# Nanobody substitutions against a Fundidesulfovibrio Hpt domain

The target is an Hpt domain-containing protein from Fundidesulfovibrio.

Target sequence: MGMTDAREDLAEAIREHFISALGLGESAARSLVGTSRVALRRSMTALGEAMNQGDRASTAFWAHNVKGNLLNTGLMELAGLALAIERAAEDASARLPMDTLDRLARELSRFLA

Starting nanobody, numbered sequentially rather than by an antibody scheme: QVQLQESGGGLVQPGGSLRLSCAASGSTSGILVMGWYRQDPGKGRELVALIFNNGIIHYAGSVKGRFTISRDNAKNTVYLEMSSLKPEDTAVYYCNALVLINFRSEEDFWGQGTQVTVSS

Structure prediction before any mutation:
Amino acid sequence: MGMTDAREDLAEAIREHFISALGLGESAARSLVGTSRVALRRSMTALGEAMNQGDRASTAFWAHNVKGNLLNTGLMELAGLALAIERAAEDASARLPMDTLDRLARELSRFLA
Amino acid sequence: QVQLQESGGGLVQPGGSLRLSCAASGSTSGILVMGWYRQDPGKGRELVALIFNNGIIHYAGSVKGRFTISRDNAKNTVYLEMSSLKPEDTAVYYCNALVLINFRSEEDFWGQGTQVTVSS
């Protein structure tokens, strides 16, 4: 497995997405990566807090927010994990998927550090 | 499918102001970001401003401080307030929406364009 390269790829992938999909220049794309990091860090923190408390309404809200932030950055696969959490929170018969939260947090840990 | 309807273009003198509007209709729940691009004849399309569904805003350096993008979520309408207009702002302005399709891909939808001409 690509140890250090995999951990640095998210910031690069997000920057490339902003350039190719939205037409930003290099400097502007780098700045927006920073803005996106702050927004995602906030929403991930709130999501974790809601899930640890078993608050399903707050979990659905913050999972939706995390999903949107990830989609805006082009991270479609990770956004799928947030969607799974959102759907579980909206289904009263489903357990809140703590393993999915843990995976999502792990994948984002280097980008959000 | 998303349809974009633009309005507000026109002829103004240097230093003047215009307000562009872009109303989105159709399957708008998948819109991730809306924005304005502009194009001179024979040249590539240039980003002007973006507004993301989470409220993040970006401006091209050439318009920062003079243009303001905003959104009325109730009307699914994005506005571009243009002030201190210069001849180099003359272009066709296009509204764009980047839309998530079935959570699998993104697709651009474009308005028809509205001409802005800044000339004395």

All structures and binding effects described here are computed predictions, not experimental findings.

## CDR3 and the surface around target Met76

With F103G, the binder is predicted to bind far less avidly than the starting design, the initial reference. Phe103 in CDR3 lies against target Leu71, Ala79, Gly80 and Leu83, where the small alanine and glycine plausibly leave room for a flat ring between the leucines. Glycine has no side chain to cover this nonpolar patch, and the variant yields no reliable model of the complex.

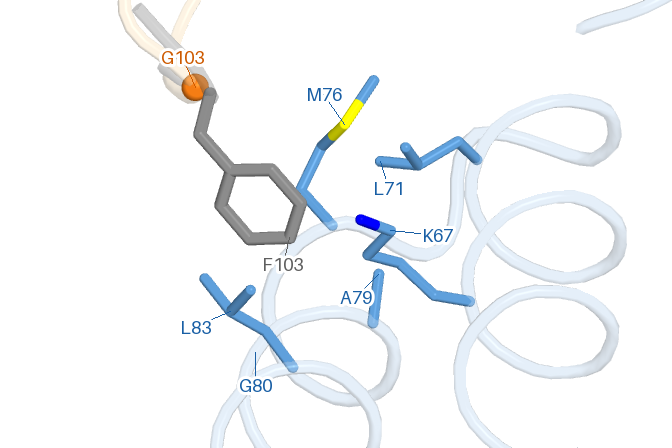
F103G beside target Leu71, Ala79, Gly80 and Leu83, with the old side chain gray, the new one orange and target residues blue. Dashes in these pictures mark polar contacts in a single prediction; the description keeps to bonds found in a majority of the models.

Predicted binding improves with E106V, and this design becomes the reference. Glu106 in CDR3 rests against target Met76, whereas valine only grazes Met76 and Ala21. Elsewhere, binder Leu98 gains contact with target Ala21 and Leu22, while binder His58 loses target Leu24. The benefit may come from removing a charge beside nonpolar residues, rather than from valine's own contacts.

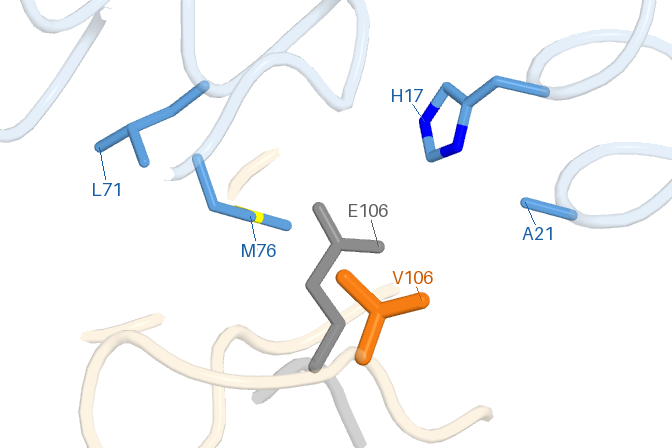
E106V with target His17, Ala21, Leu71 and Met76.

## CDR1 and CDR2 around target Asn72

The N53F variant is expected to show much weaker binding than the reference. Asn53 in CDR2 forms a hydrogen bond with target Asn72. Phenylalanine is bulkier and cannot make that bond, which may explain why the binder is no longer placed with confidence.

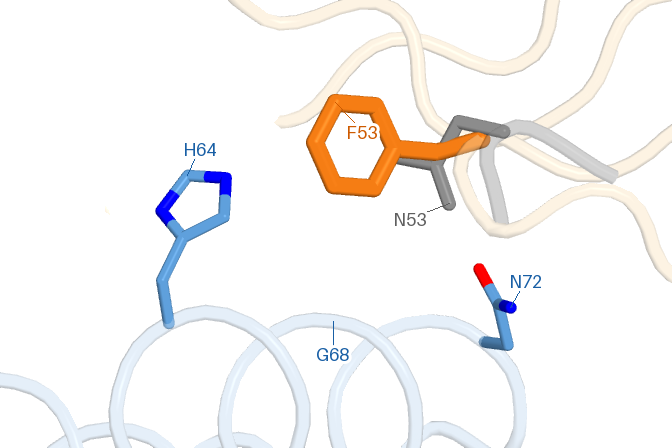
N53F with target His64, Gly68 and Asn72.

Against the target, the L32V variant performs far worse than the reference in the model. Binder Leu32 in CDR1 touches target Leu71, and the shorter valine does too. Binder His58 regains target Leu24, but binder Leu98 loses target Ala21 and Leu22. The binder may sit slightly differently, although these changes do not clearly account for so large a penalty.

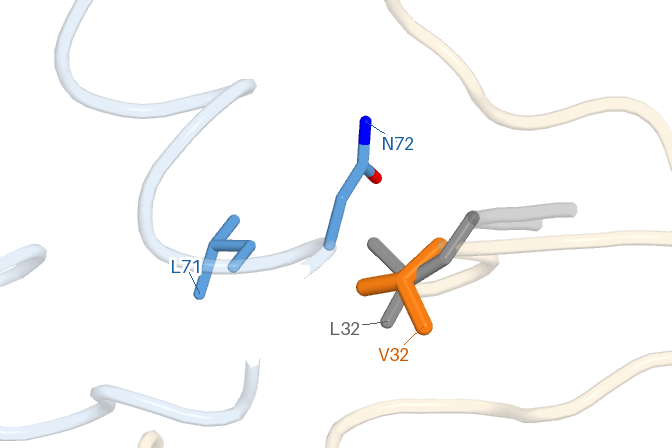
L32V in the binder, with target Leu71 and Asn72.

With I56Q, the binder may well bind far less avidly, according to the prediction. Ile56 in CDR2 leans on target Thr35, whose methyl group offers a small nonpolar surface. Glutamine replaces a branched hydrocarbon with a flexible, polar side chain that probably suits this spot poorly, and the bound arrangement becomes uncertain.

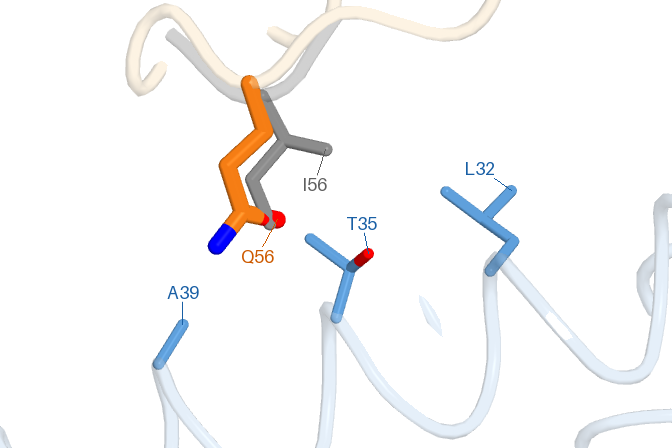
I56Q laid onto the earlier design's pose, with target Leu32, Thr35 and Ala39.

Computed binding worsens sharply with F52G. The ring of Phe52 in CDR2 sits among target Phe18, Leu22, Leu32 and Asn72, a largely hydrophobic cluster. Glycine would leave that space empty and make the backbone more flexible, and no dependable complex emerges.

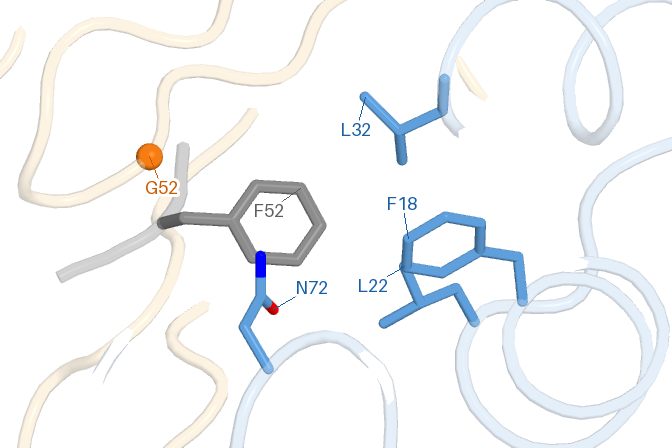
F52G with target Phe18, Leu22, Leu32 and Asn72.

## CDR3 between target Ala21 and Leu71

The V106D variant is expected to bind much more weakly than the reference. Binder Val106 only brushes target Ala21 and Met76, yet with aspartate the model finds no convincing binding mode. Valine outperforms both glutamate and aspartate here, suggesting that a negative charge is unwelcome even where contact is light.

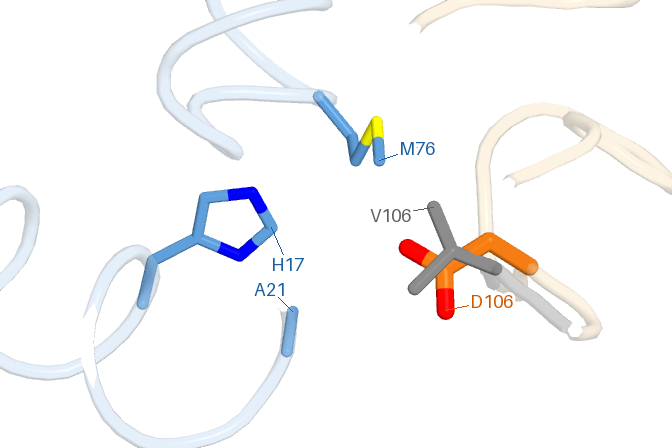
V106D with target His17, Ala21 and Met76.

The L100V variant is predicted to perform better than the reference and replaces it, carrying E106V along. Like leucine, valine at this CDR3 position meets target Leu71 and Met76. The gains lie elsewhere: binder His58 recovers target Leu24, binder Phe103 reaches target Lys67, and binder Val106 engages target His17. The smaller side chain may let the surrounding residues settle closer while preserving its own nonpolar contacts.

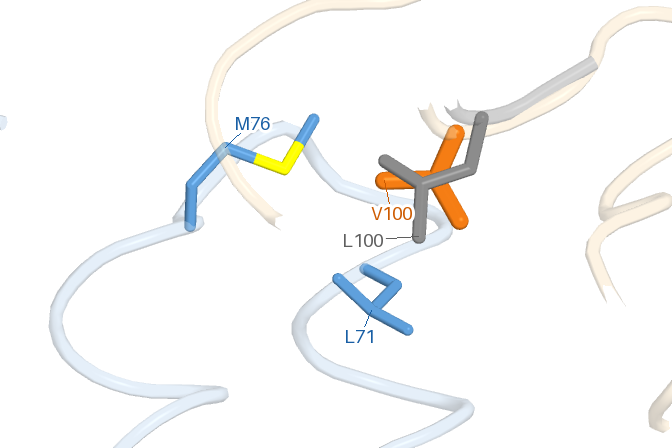
L100V with target Leu71 and Met76.

## CDR2 near target Phe18 and Asn72

With N53L, the modelled binder holds the target far less avidly. Leucine is close to asparagine in size and shape, but it cannot reproduce the hydrogen bond to target Asn72 and makes no lasting contact of its own. Binder Val106 also loses target His17. Together with N53F, this points to the missing polar group more than to bulk.

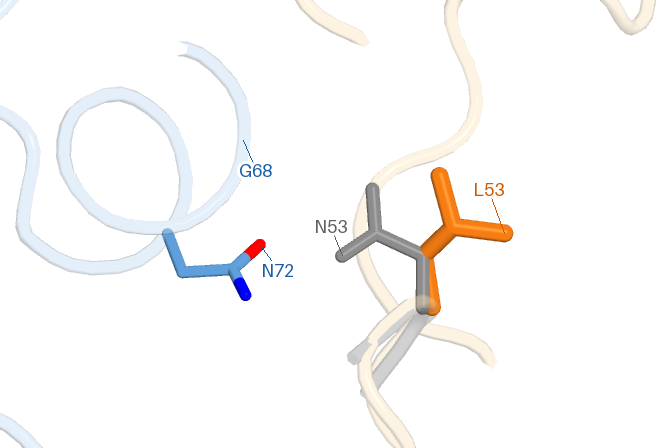
N53L with target Gly68 and Asn72.

Predicted binding falls steeply with F52D, and the binder's position cannot be assigned reliably. Aspartate would put a small, charged group where the ring meets target Phe18, Leu22, Leu32 and Asn72. Burying a carboxylate is costly, and like glycine it probably leaves much of the site unfilled.

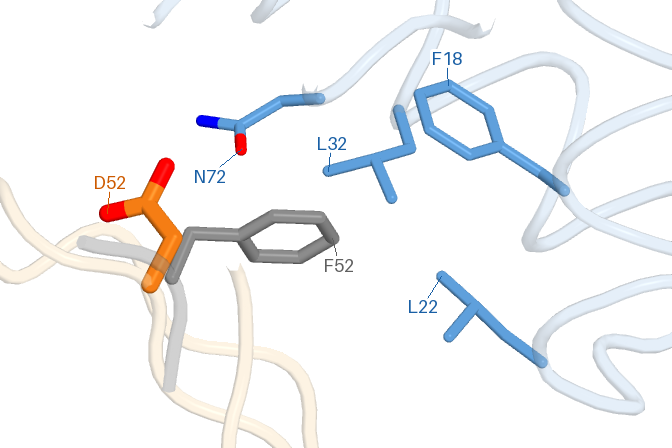
F52D laid onto the earlier design's pose, with target Phe18, Leu22, Leu32 and Asn72.

## CDR3 near target Leu22 and Leu83

The L98A variant is expected to show much weaker binding than the reference. In the current reference, Leu98 of CDR3 makes only light contact with target Ala21 and Leu22, yet trimming it to alanine leaves no trustworthy complex. That contact alone hardly explains the loss, so leucine may also support neighbouring binder residues.

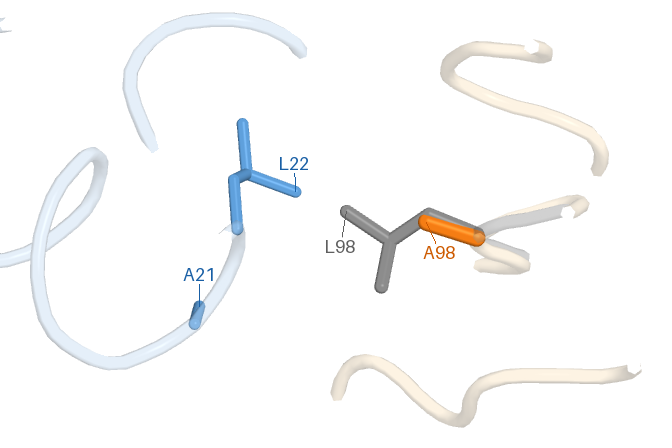
L98A with target Ala21 and Leu22.

The L98M variant performs far worse than the reference in the prediction. Methionine lies against target Leu22 but lacks leucine's light touch on Ala21. Binder Val33 also loses target Leu22, and binder Val106 loses target His17. Since neither alanine nor an unbranched nonpolar chain serves, leucine's particular shape appears to matter.

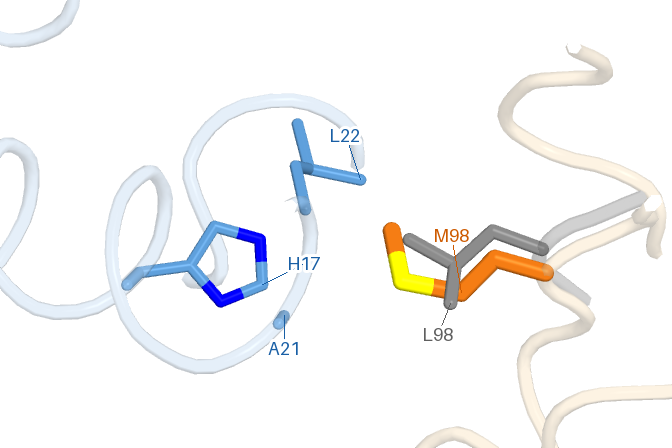
L98M with target His17, Ala21 and Leu22.

With F103G, now made on the reference containing Val100 and Val106, the binder is again predicted to bind far less avidly. Glycine keeps no persistent contact where the ring covered target Lys67, Leu71, Ala79, Gly80 and Leu83. Binder Val100 also loses target Met76, and binder Val106 loses target His17, suggesting that the ring anchors the wider CDR3 loop.

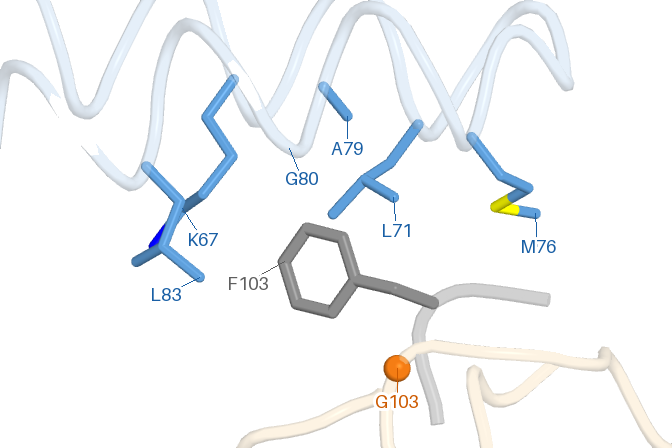
F103G in the Val100 and Val106 background, with target Lys67, Leu71, Met76, Ala79, Gly80 and Leu83.

## CDR2 along target Thr35, Asn69 and Asn72

Computed binding worsens greatly with N53I. Isoleucine merely skims target Asn72, where asparagine formed a hydrogen bond. Neighbouring binder Asn54 picks up a hydrogen bond to that same residue, but apparently does not compensate, and binder Val106 loses target His17. As with phenylalanine and leucine, a nonpolar side chain seems ill suited to this polar partner.

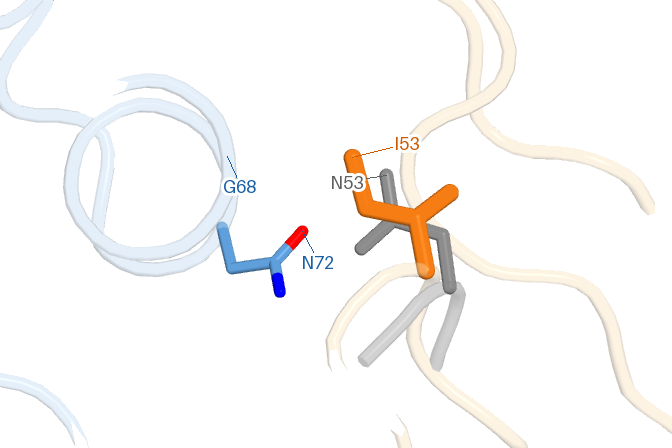
N53I with target Gly68 and Asn72.

The I56N variant is expected to bind much more weakly than the reference, and its placement on the target is unresolved. Asparagine is nearer to isoleucine in length than glutamine is, but it too offers an amide in place of the hydrocarbon contact with target Thr35. Both results suggest a preference for nonpolar packing, despite threonine's hydroxyl group.

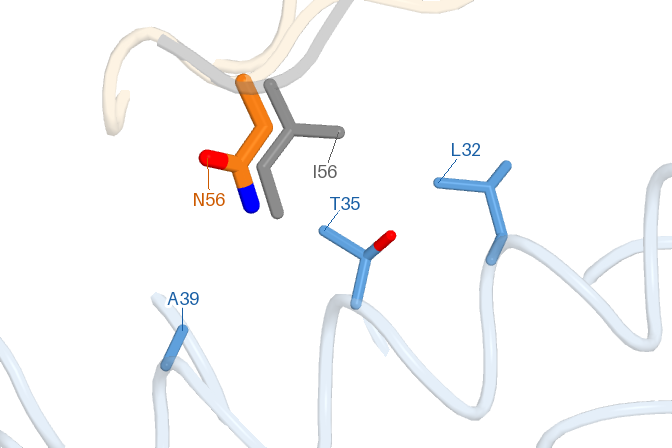
I56N with target Leu32, Thr35 and Ala39.

In the model, the F52Y variant performs far worse than the reference and gives no credible bound structure. Tyrosine retains the ring that sits among target Phe18, Leu22, Leu32 and Asn72, adding only a hydroxyl. The site may lack room or a bonding partner for that group. Taken with the glycine and aspartate results, this suggests a close fit to phenylalanine.

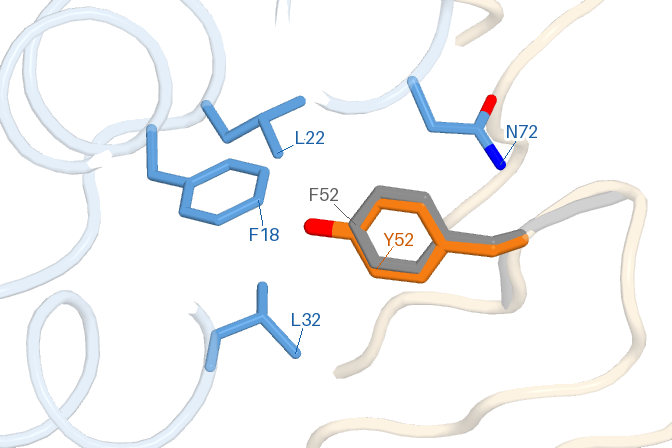
F52Y laid onto the earlier design's pose, with target Phe18, Leu22, Leu32 and Asn72.

With N54S, the binder is predicted to bind far less avidly. Asn54 in CDR2 forms a hydrogen bond with target Asn69. Serine is also polar, but it is shorter and may not reach this partner. That explanation remains tentative because the variant has no well-defined bound position.

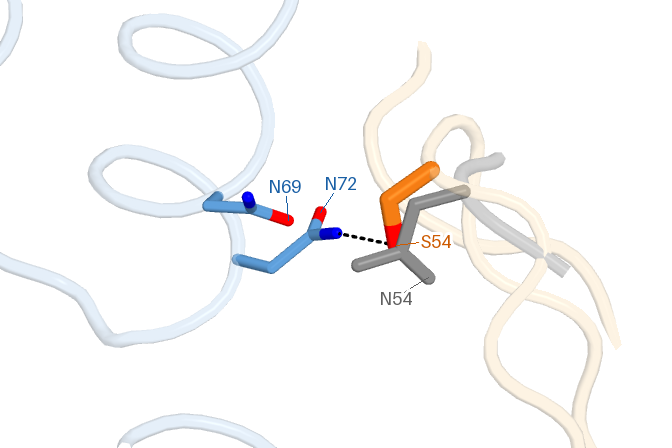
N54S with target Asn69 and Asn72.

## CDR3 and the backbone of target Ala21

Predicted binding improves with D108N, which is carried into the reference. Asp108 in CDR3 makes only glancing contact with target Ala21, whereas asparagine forms a hydrogen bond to its backbone. The substitution preserves shape, removes a charge and adds a hydrogen-bond donor. The likely partner is the backbone carbonyl, to which a charged aspartate cannot donate.

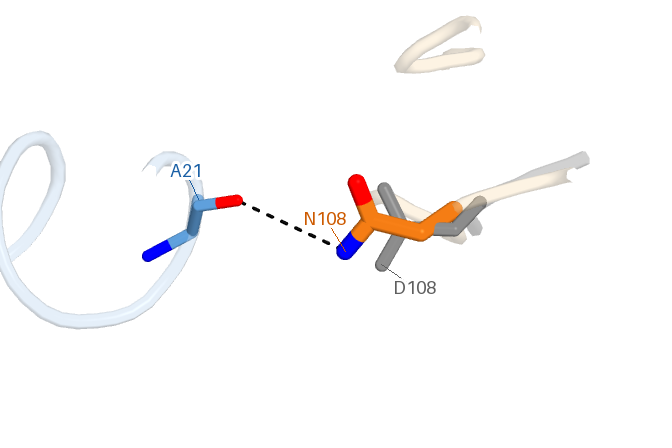
D108N with target Ala21.

## The resulting interface

The best design combines E106V, L100V and D108N, all in CDR3. It is predicted to bind far better than the starting nanobody, and its interface is modelled with confidence.

Final sequence: QVQLQESGGGLVQPGGSLRLSCAASGSTSGILVMGWYRQDPGKGRELVALIFNNGIIHYAGSVKGRFTISRDNAKNTVYLEMSSLKPEDTAVYYCNALVVINFRSVENFWGQGTQVTVSS

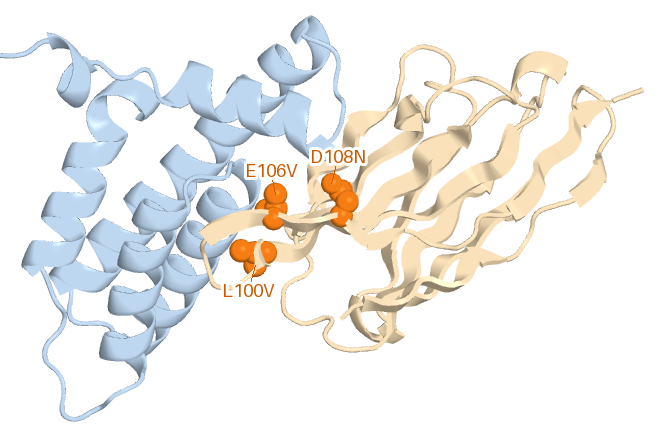
The final complex, with the target pale blue, the binder pale orange and side chains that differ from the start as orange spheres.

The predictions favor two aromatic anchors on the target's helical surface: binder Phe52 among target Phe18, Leu22 and Leu32, and binder Phe103 across target Leu71, Ala79, Gly80 and Leu83. Around them, branched nonpolar side chains fare best. These are binder Leu32 on target Leu71, Ile56 on target Thr35, Leu98 on target Ala21 and Leu22, Val100 on target Leu71 and Met76, and Val106 on target His17. Size preferences are local, since replacing leucine with valine helps at binder position 100 and hurts at 32.

The favored polar contacts come from binder asparagines: Asn53 to target Asn72, Asn54 to target Asn69, and Asn108 to the backbone of target Ala21. Binder Val33, Tyr37, Leu47, Leu50 and His58 complete the interface around target Leu22, Leu24 and Ala28, with Tyr37 hydrogen bonded to the Leu22 backbone, although none of them is varied here.

In the binder, the predictions argue against removing either anchoring ring, adding a hydroxyl or charge at 52, placing nonpolar residues at 53 or amides at 56, shortening 54 to serine, and using alanine or methionine at 98. At 106 and 108, near target Ala21, they favor neutral side chains over acidic ones.